Substitutions in a minibinder for a bacterial sulfur carrier protein

The target was the sulfur carrier subunit of bacterial molybdopterin synthase, a small protein that delivers sulfur during molybdenum cofactor synthesis. The binding site ran across its exposed strands and neighbouring loops and helices, taking in a basic patch, an acidic loop, several phenylalanines and the C-terminal tail.

Target sequence: MADTATVRIPTPLRTLTGGQDEVKAAGGTVGELIENLEKSYPGIRDRLLDEKGVRRFVNIFVGDEDIRFLDGLKTPVKGGDQVAIVPAIAGG

Starting minibinder, 85 residues: GPIDRFAVFQLLDREDRRLARKALIIITKGMLSPRALRILQRFRRRLRRVVRRIPDDDARAFLRAVERHIERVKAAIASGRADPQ

A model of the two together, with the target as the first chain:
């Protein structure tokens, strides 16, 4: 499956994935991948997206780059890609 | 409040953004290894240069978070509680 990626799940979201810190997900774009994640892990979409798109203080990386420097939710995802989700970090 | 990491990333070149990504993963997963220390120390050097030239509250906050985690890793190594890699 050329469009299957490995998704790194940060600690605050692992209750949604049954404790898994990595999961496989299909989707030709980040947006499709997130919708497919939601089907498997209800509630995860709302932790990543709001009405305006990707939540402001969340990073989603495809490989080494934040998707905001690519095509956002339309960023292509290829087989073997690593997708990392990074939650908000307090500034103190 | 939360660090706006995308605002900080806009101050970095592509190579430093790659290093920032690694640092963020280390911090958010709480990694305590010699490899994590080396990555954080490299990113600290790059981020210090940015902070010295550009007054940016998010960049300063990110630097403090990096420095705090470096100290956590050093303490873990010193106490024998660090991960081996």
């Amino acid at each position: 499956m050329a469009d299957t990626a490995t998704v790194r799940i940060p600690t605050p979201l692992r209750t949604l994935t049954g404790g898994q810190d990595e999961v496989k997900a299909a989707g030709g774009t980040v947006g499709e991948l997130i919708e497919n994640l939601e089907k498997s892990y209800p509630g995860i979409r709302d932790r990543l997206l709001d009405e305006k798109g990707v939540r402001r203080f969340v990073n989603i990386f495809v490989g080494d780059e934040d998707i905001r420097f690519l095509d956002g939710l339309k960023t292509p995802v290829k087989g073997g890609d690593q997708v990392a989700i990074v939650p908000a970090i307090a500034g103190g | 409040g939360p660090i706006d990491r995308f605002a900080v990333f806009q101050l970095l070149d592509r190579e430093d953004r790659r290093l920032a990504r690694k640092a963020l993963i280390i911090i958010t997963k709480g990694m305590l290894s010699p490899r994590a220390l080396r990555i954080l120390q490299r990113f600290r050097r790059r981020l210090r240069r940015v902070v010295r030239r550009i007054p940016d509250d998010d960049a300063r906050a990110f630097l403090r978070a990096v420095e705090r985690h470096i100290e956590r890793v050093k303490a873990a190594i010193a106490s024998g509680r660090a991960d081996p890699q």

All structures and binding changes described here were predicted by computation, and none was measured. Each mutant was built on and compared with the template, meaning the best design up to that point.

Introducing Lys29Glu into the binder greatly raised its predicted affinity. Lys29, on the second helix, had placed a positive charge beside the target's Arg8. Glutamate instead formed salt bridges with target Arg8 and Arg14 and hydrogen bonds to the backbone and side chain of Thr11. Turning repulsion into attraction probably explained the gain, and this mutant became the template.

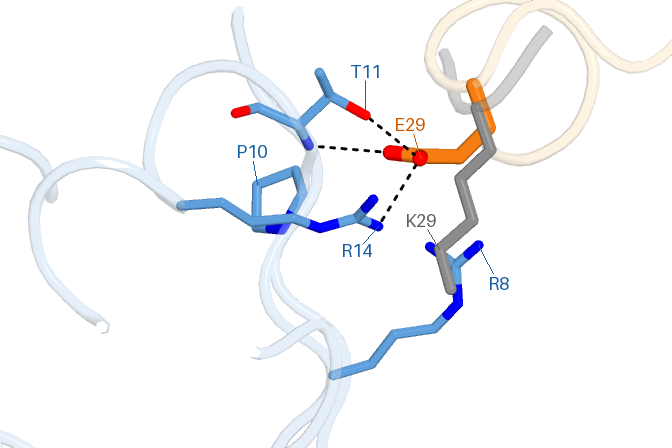
Lys29Glu, with the old side chain in gray, the new one in orange, and target Arg8, Pro10, Thr11 and Arg14 in blue. The close-ups each come from a single predicted structure, whose polar contacts are dashed; the text counts only contacts that most of the models share.

Ile3Asp + Thr28Tyr appeared to leave computed affinity much lower. Ile3 had lain along the target's tail, making a backbone hydrogen bond with Ile89, whereas aspartate only grazed target Lys52. Tyr28 still met the tail, but the binder shifted and its Gly1, Pro2 and Asp4 lost contacts. The largely nonpolar tail may have suited aspartate poorly, though the bulky tyrosine could also have contributed.

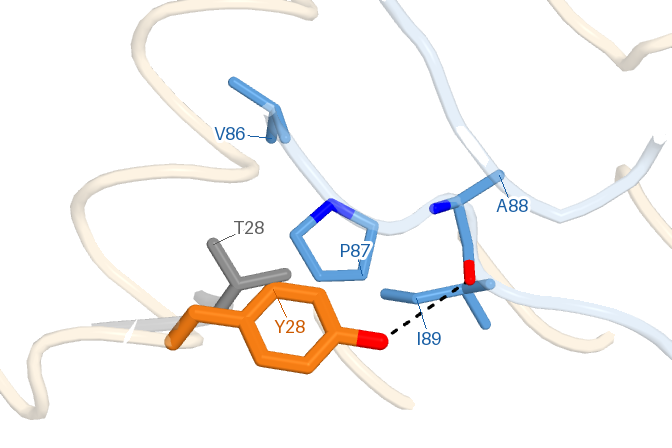
Thr28Tyr beside target Val86, Pro87, Ala88 and Ile89.

In the Phe9Leu + Arg18Lys mutant, predicted recognition of the target was better. Leucine, on the first helix, kept the ring's contacts with target Phe61 and Phe69 and added Asp66. Lys18 rested against target Asp64 without arginine's salt bridge, while binder Leu24 and Ile25 gained contacts. Neither substitution could be credited alone, and both entered the template.

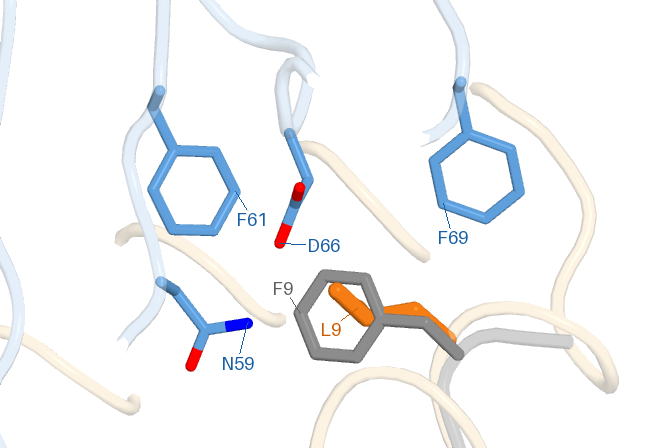
Phe9Leu among target Asn59, Phe61, Asp66 and Phe69.

After Glu29Arg, the binder was expected to bind far more loosely. Arginine found a salt bridge with target Asp21, but gave up the hydrogen bonds to Thr11 and brought positive charge back beside Arg8 and Arg14. As with lysine, this basic patch seemed to repel it.

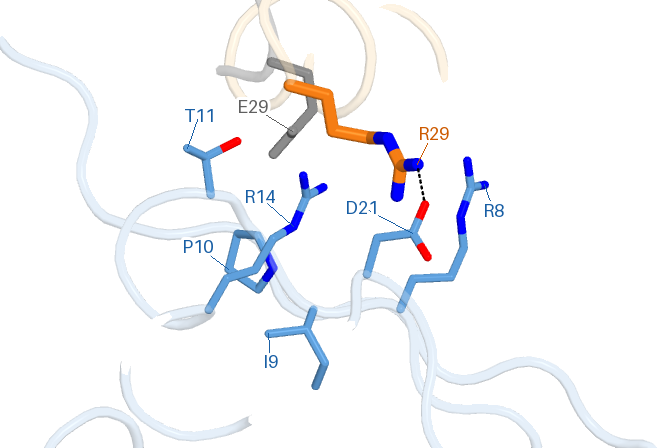
Glu29Arg near target Arg8, Thr11, Arg14 and Asp21.

Introducing Leu9Val + Met31Leu sharply lowered modelled affinity. The shorter valine reached target Phe69 but no longer Phe61 or Asp66, and binder Leu24 also lost touch with Phe61. Met31, in a loop, had only brushed target Arg8, and its replacement made no lasting contact. Thinner packing around position 9 was a plausible cause, though the pairing left this open.

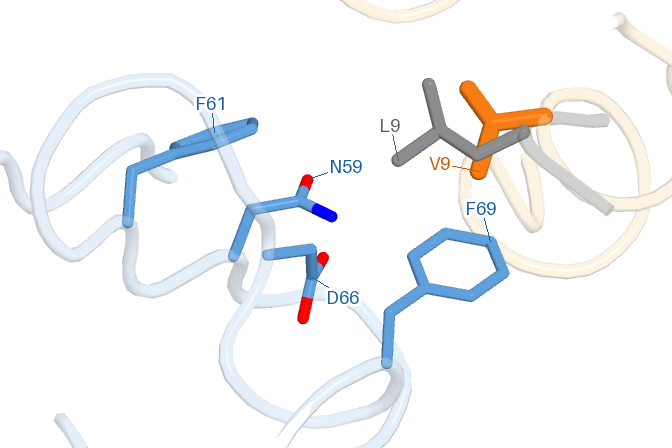
Leu9Val with target Asn59, Phe61, Asp66 and Phe69.

Asp4Tyr + Ala65Ile seemed to leave predicted affinity lower. Tyrosine lay against target Arg56 and Phe57 but could not reproduce aspartate's salt bridge to Arg56. Ile65, on the fourth helix, made fuller contact with target Ile89 than alanine had, while binder Ile3 stopped packing there. The added bulk apparently did not repay these losses.

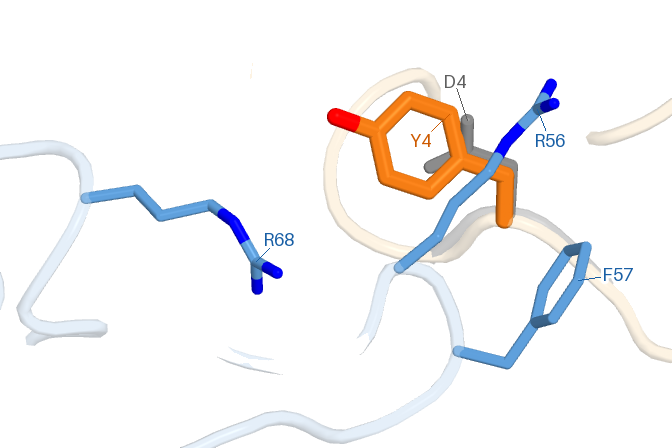
Asp4Tyr beside target Arg56, Phe57 and Arg68.

In the Asp4Ala + Ile25Phe mutant, computed recognition was much poorer. Alanine still touched target Phe57, but the Arg56 salt bridge was again missing. Phe25 leaned on target Arg8 as isoleucine had, and binder Leu9 lost contact with target Phe61. The missing charge may have mattered, although a cost from the larger ring could not be excluded.

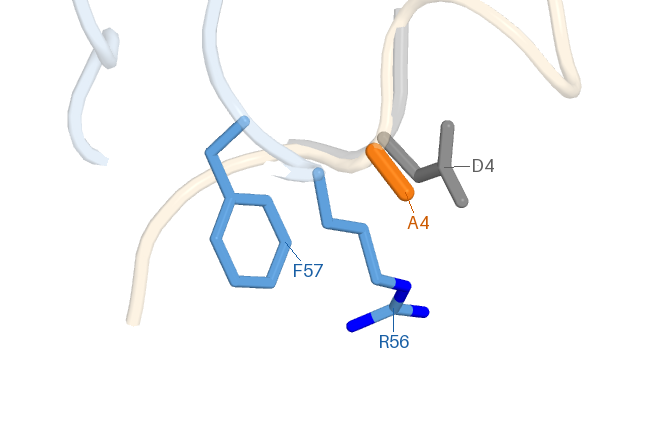
Asp4Ala next to target Arg56 and Phe57.

After Phe6Tyr + Glu29Pro, the binder was predicted to bind much more weakly. No reliable bound arrangement emerged, so the new contacts were unknown. Phe6 had rested on target Arg68 and Phe69, and Glu29 had held the basic patch. Proline lacks that charge and tends to disrupt helices, offering one possible explanation.

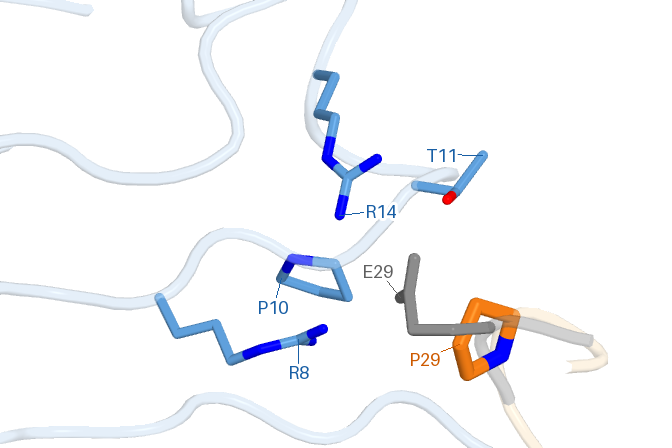
Glu29Pro laid onto the template's pose, with target Arg8, Pro10, Thr11 and Arg14.

Introducing Lys18Arg + Glu29Gln lowered predicted affinity. Arg18 recovered its salt bridge with target Asp64. Glutamine still hydrogen bonded to target Arg8 and, through its own backbone, to Thr11, but being neutral it formed no salt bridges. This fitted a preference for negative charge at position 29, though the return to Arg18 may have contributed.

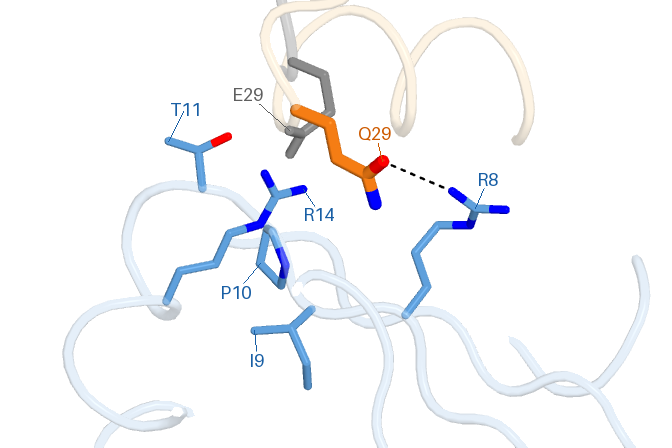
Glu29Gln facing target Arg8, Thr11 and Arg14.

Gln10Lys appeared to leave modelled affinity about where it was. Both side chains lay against target Phe69, and the new charge found no partner. Binder Leu9 lost its contact with target Phe61 at no evident cost. The template kept Gln10.

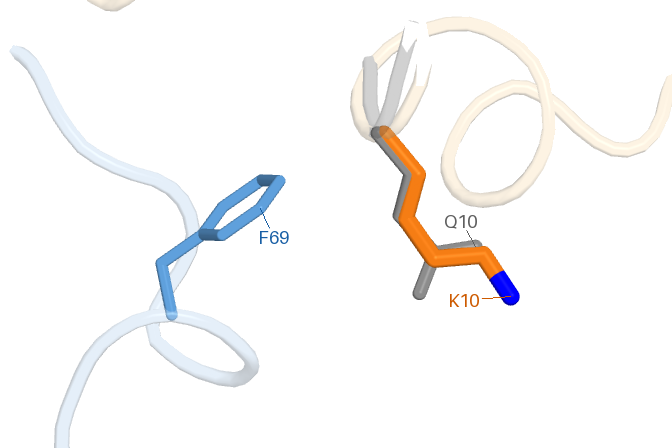
Gln10Lys beside target Phe69.

In the Pro2Val + Asp4Ala mutant, predicted recognition was far poorer. Both original residues had sat against target Phe57, with Asp4 also pairing with Arg56. Their replacements only skimmed the target's tail and Asn59, and binder Ile3 and Arg5 lost some packing. Proline's rigidity and aspartate's charge may together have held the binder's N-terminal loop in place.

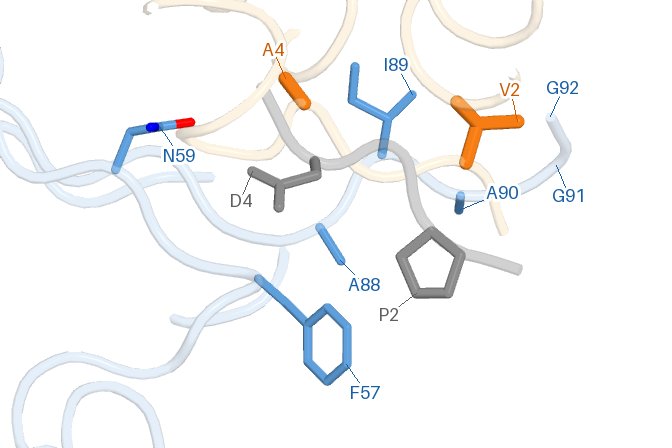
Pro2Val + Asp4Ala with target Phe57, Asn59 and the tail from Ala88 to Gly92.

After Arg17Ala + Leu24Lys, the binder was expected to hold the target far more loosely, and it could not be placed with confidence. Arg17 had formed a salt bridge with target Glu65 and touched Phe69, while Leu24 had met target Phe61. Removing an ion pair and putting charge against an aromatic surface could each have been costly.

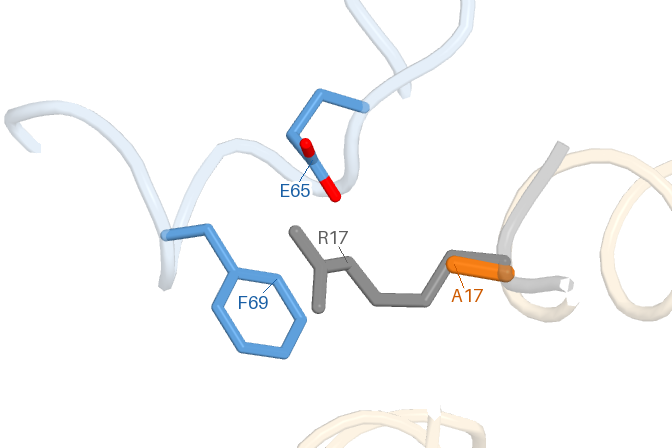
Arg17Ala laid onto the template's pose, with target Glu65 and Phe69.

Introducing Phe6Pro + Leu9Val reduced computed affinity. Proline gave up the ring's contacts with target Arg68 and Phe69 and hardly reached Arg56, while valine retained only target Asp66. The binder shifted, gaining a salt bridge from Asp4 to target Lys52 but losing backbone hydrogen bonds to the tail. Both new residues suit helices poorly and may have unsettled the first helix.

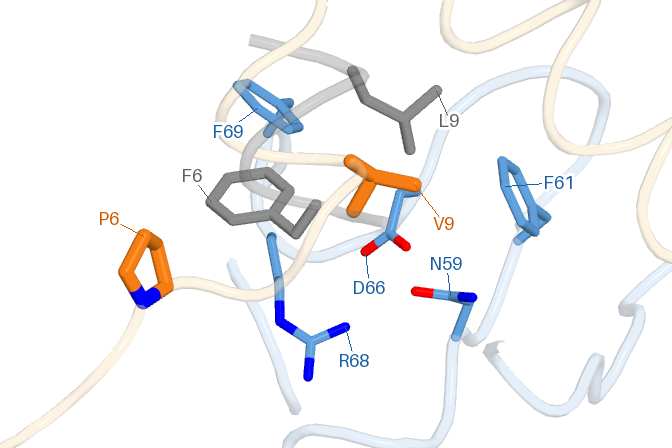
Phe6Pro + Leu9Val near target Phe61, Asp66, Arg68 and Phe69.

Arg21Leu + Leu24Met seemed to leave predicted affinity higher. Leu21 kept arginine's contact with target Phe61, while dropping its packing against Asp64 and its hydrogen bond to the Gly63 backbone. Leu24 had touched only target Phe61, but the longer, flexible methionine also reached Val86 and Ile89. Together they probably covered this hydrophobic surface better, and both joined the template.

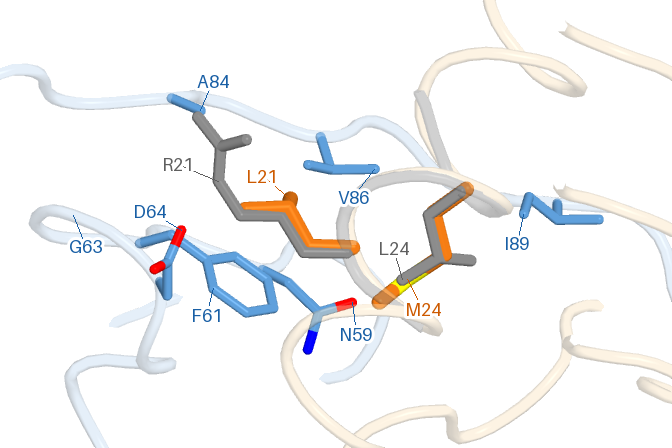
Arg21Leu + Leu24Met with target Phe61, Gly63, Asp64, Val86 and Ile89.

In the Ile3His + Asp4Glu mutant, modelled recognition was much poorer. Ile3 had held the target's tail and Asp4 its Arg56 and Phe57, yet neither replacement kept a stable contact. Binder Gly1, Pro2 and Arg5 lost interactions as well. Preserving the negative charge at position 4 was evidently not enough alongside histidine.

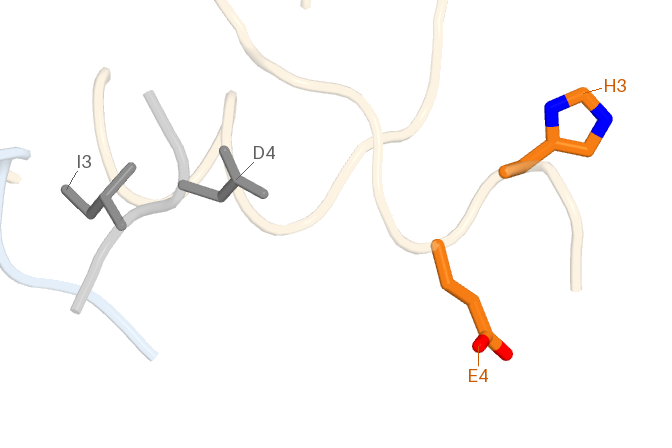
Ile3His + Asp4Glu, with the template laid onto the new pose and no target residue close enough to draw.

After Leu9Ile, the binder was predicted to bind more loosely. Both isomers touched target Asp66 and Phe69, and changes elsewhere were small, so the contacts did not readily explain the result. Like valine, isoleucine branches next to the backbone, which may have suited this helical position less well.

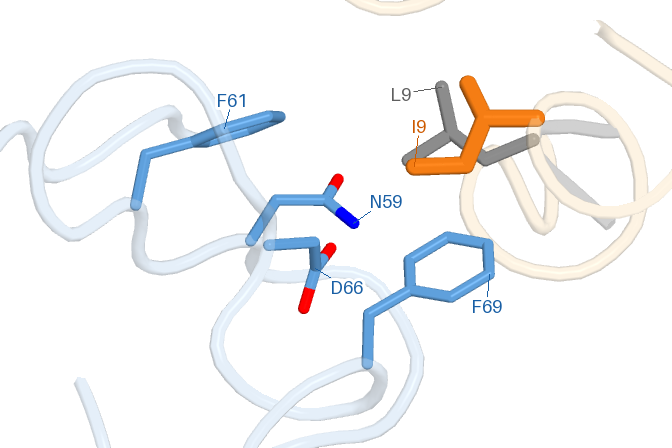
Leu9Ile among target Asn59, Phe61, Asp66 and Phe69.

The best design of the series carried Phe9Leu + Arg18Lys + Arg21Leu + Leu24Met + Lys29Glu. It was predicted to bind far better than the starting binder, with a confidently modelled interface.

Final sequence: GPIDRFAVLQLLDREDRKLALKAMIIITEGMLSPRALRILQRFRRRLRRVVRRIPDDDARAFLRAVERHIERVKAAIASGRADPQ

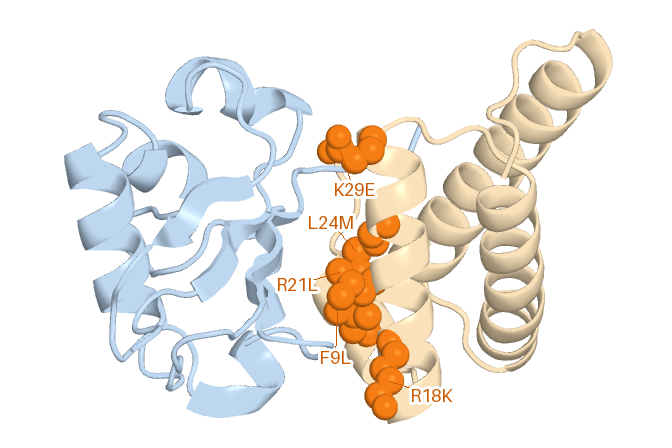
The whole final complex, with the target in pale blue, the binder in pale orange and the side chains that differ from the start as orange spheres.

The predictions most clearly favored glutamate at binder position 29, facing target Arg8, Thr11 and Arg14, where lysine and arginine fared far worse. Across the target's nonpolar surface of Phe61, Phe69, Val86 and Ile89, they favored leucine at position 9 and the pair of Leu21 and Met24. The best design also kept Phe6 against target Arg68 and Phe69, and its own Arg14 and Arg17 paired with target Glu65. Position 10 accepted either glutamine or lysine.

They also favored an intact N-terminal segment on the binder, with Pro2 on target Phe57, Gly1 and Ile3 bonded to the tail's backbone, Asp4 paired with target Arg56, and Arg5 hydrogen bonded to target Asn59. Every mutant that altered positions 2 to 4 fared worse, although each carried two substitutions. The other things to avoid were positive charge at position 29, a side chain branched next to the backbone at position 9 and, on the weaker evidence of paired substitutions, proline in the interface helices or lysine at position 24 together with the loss of Arg17.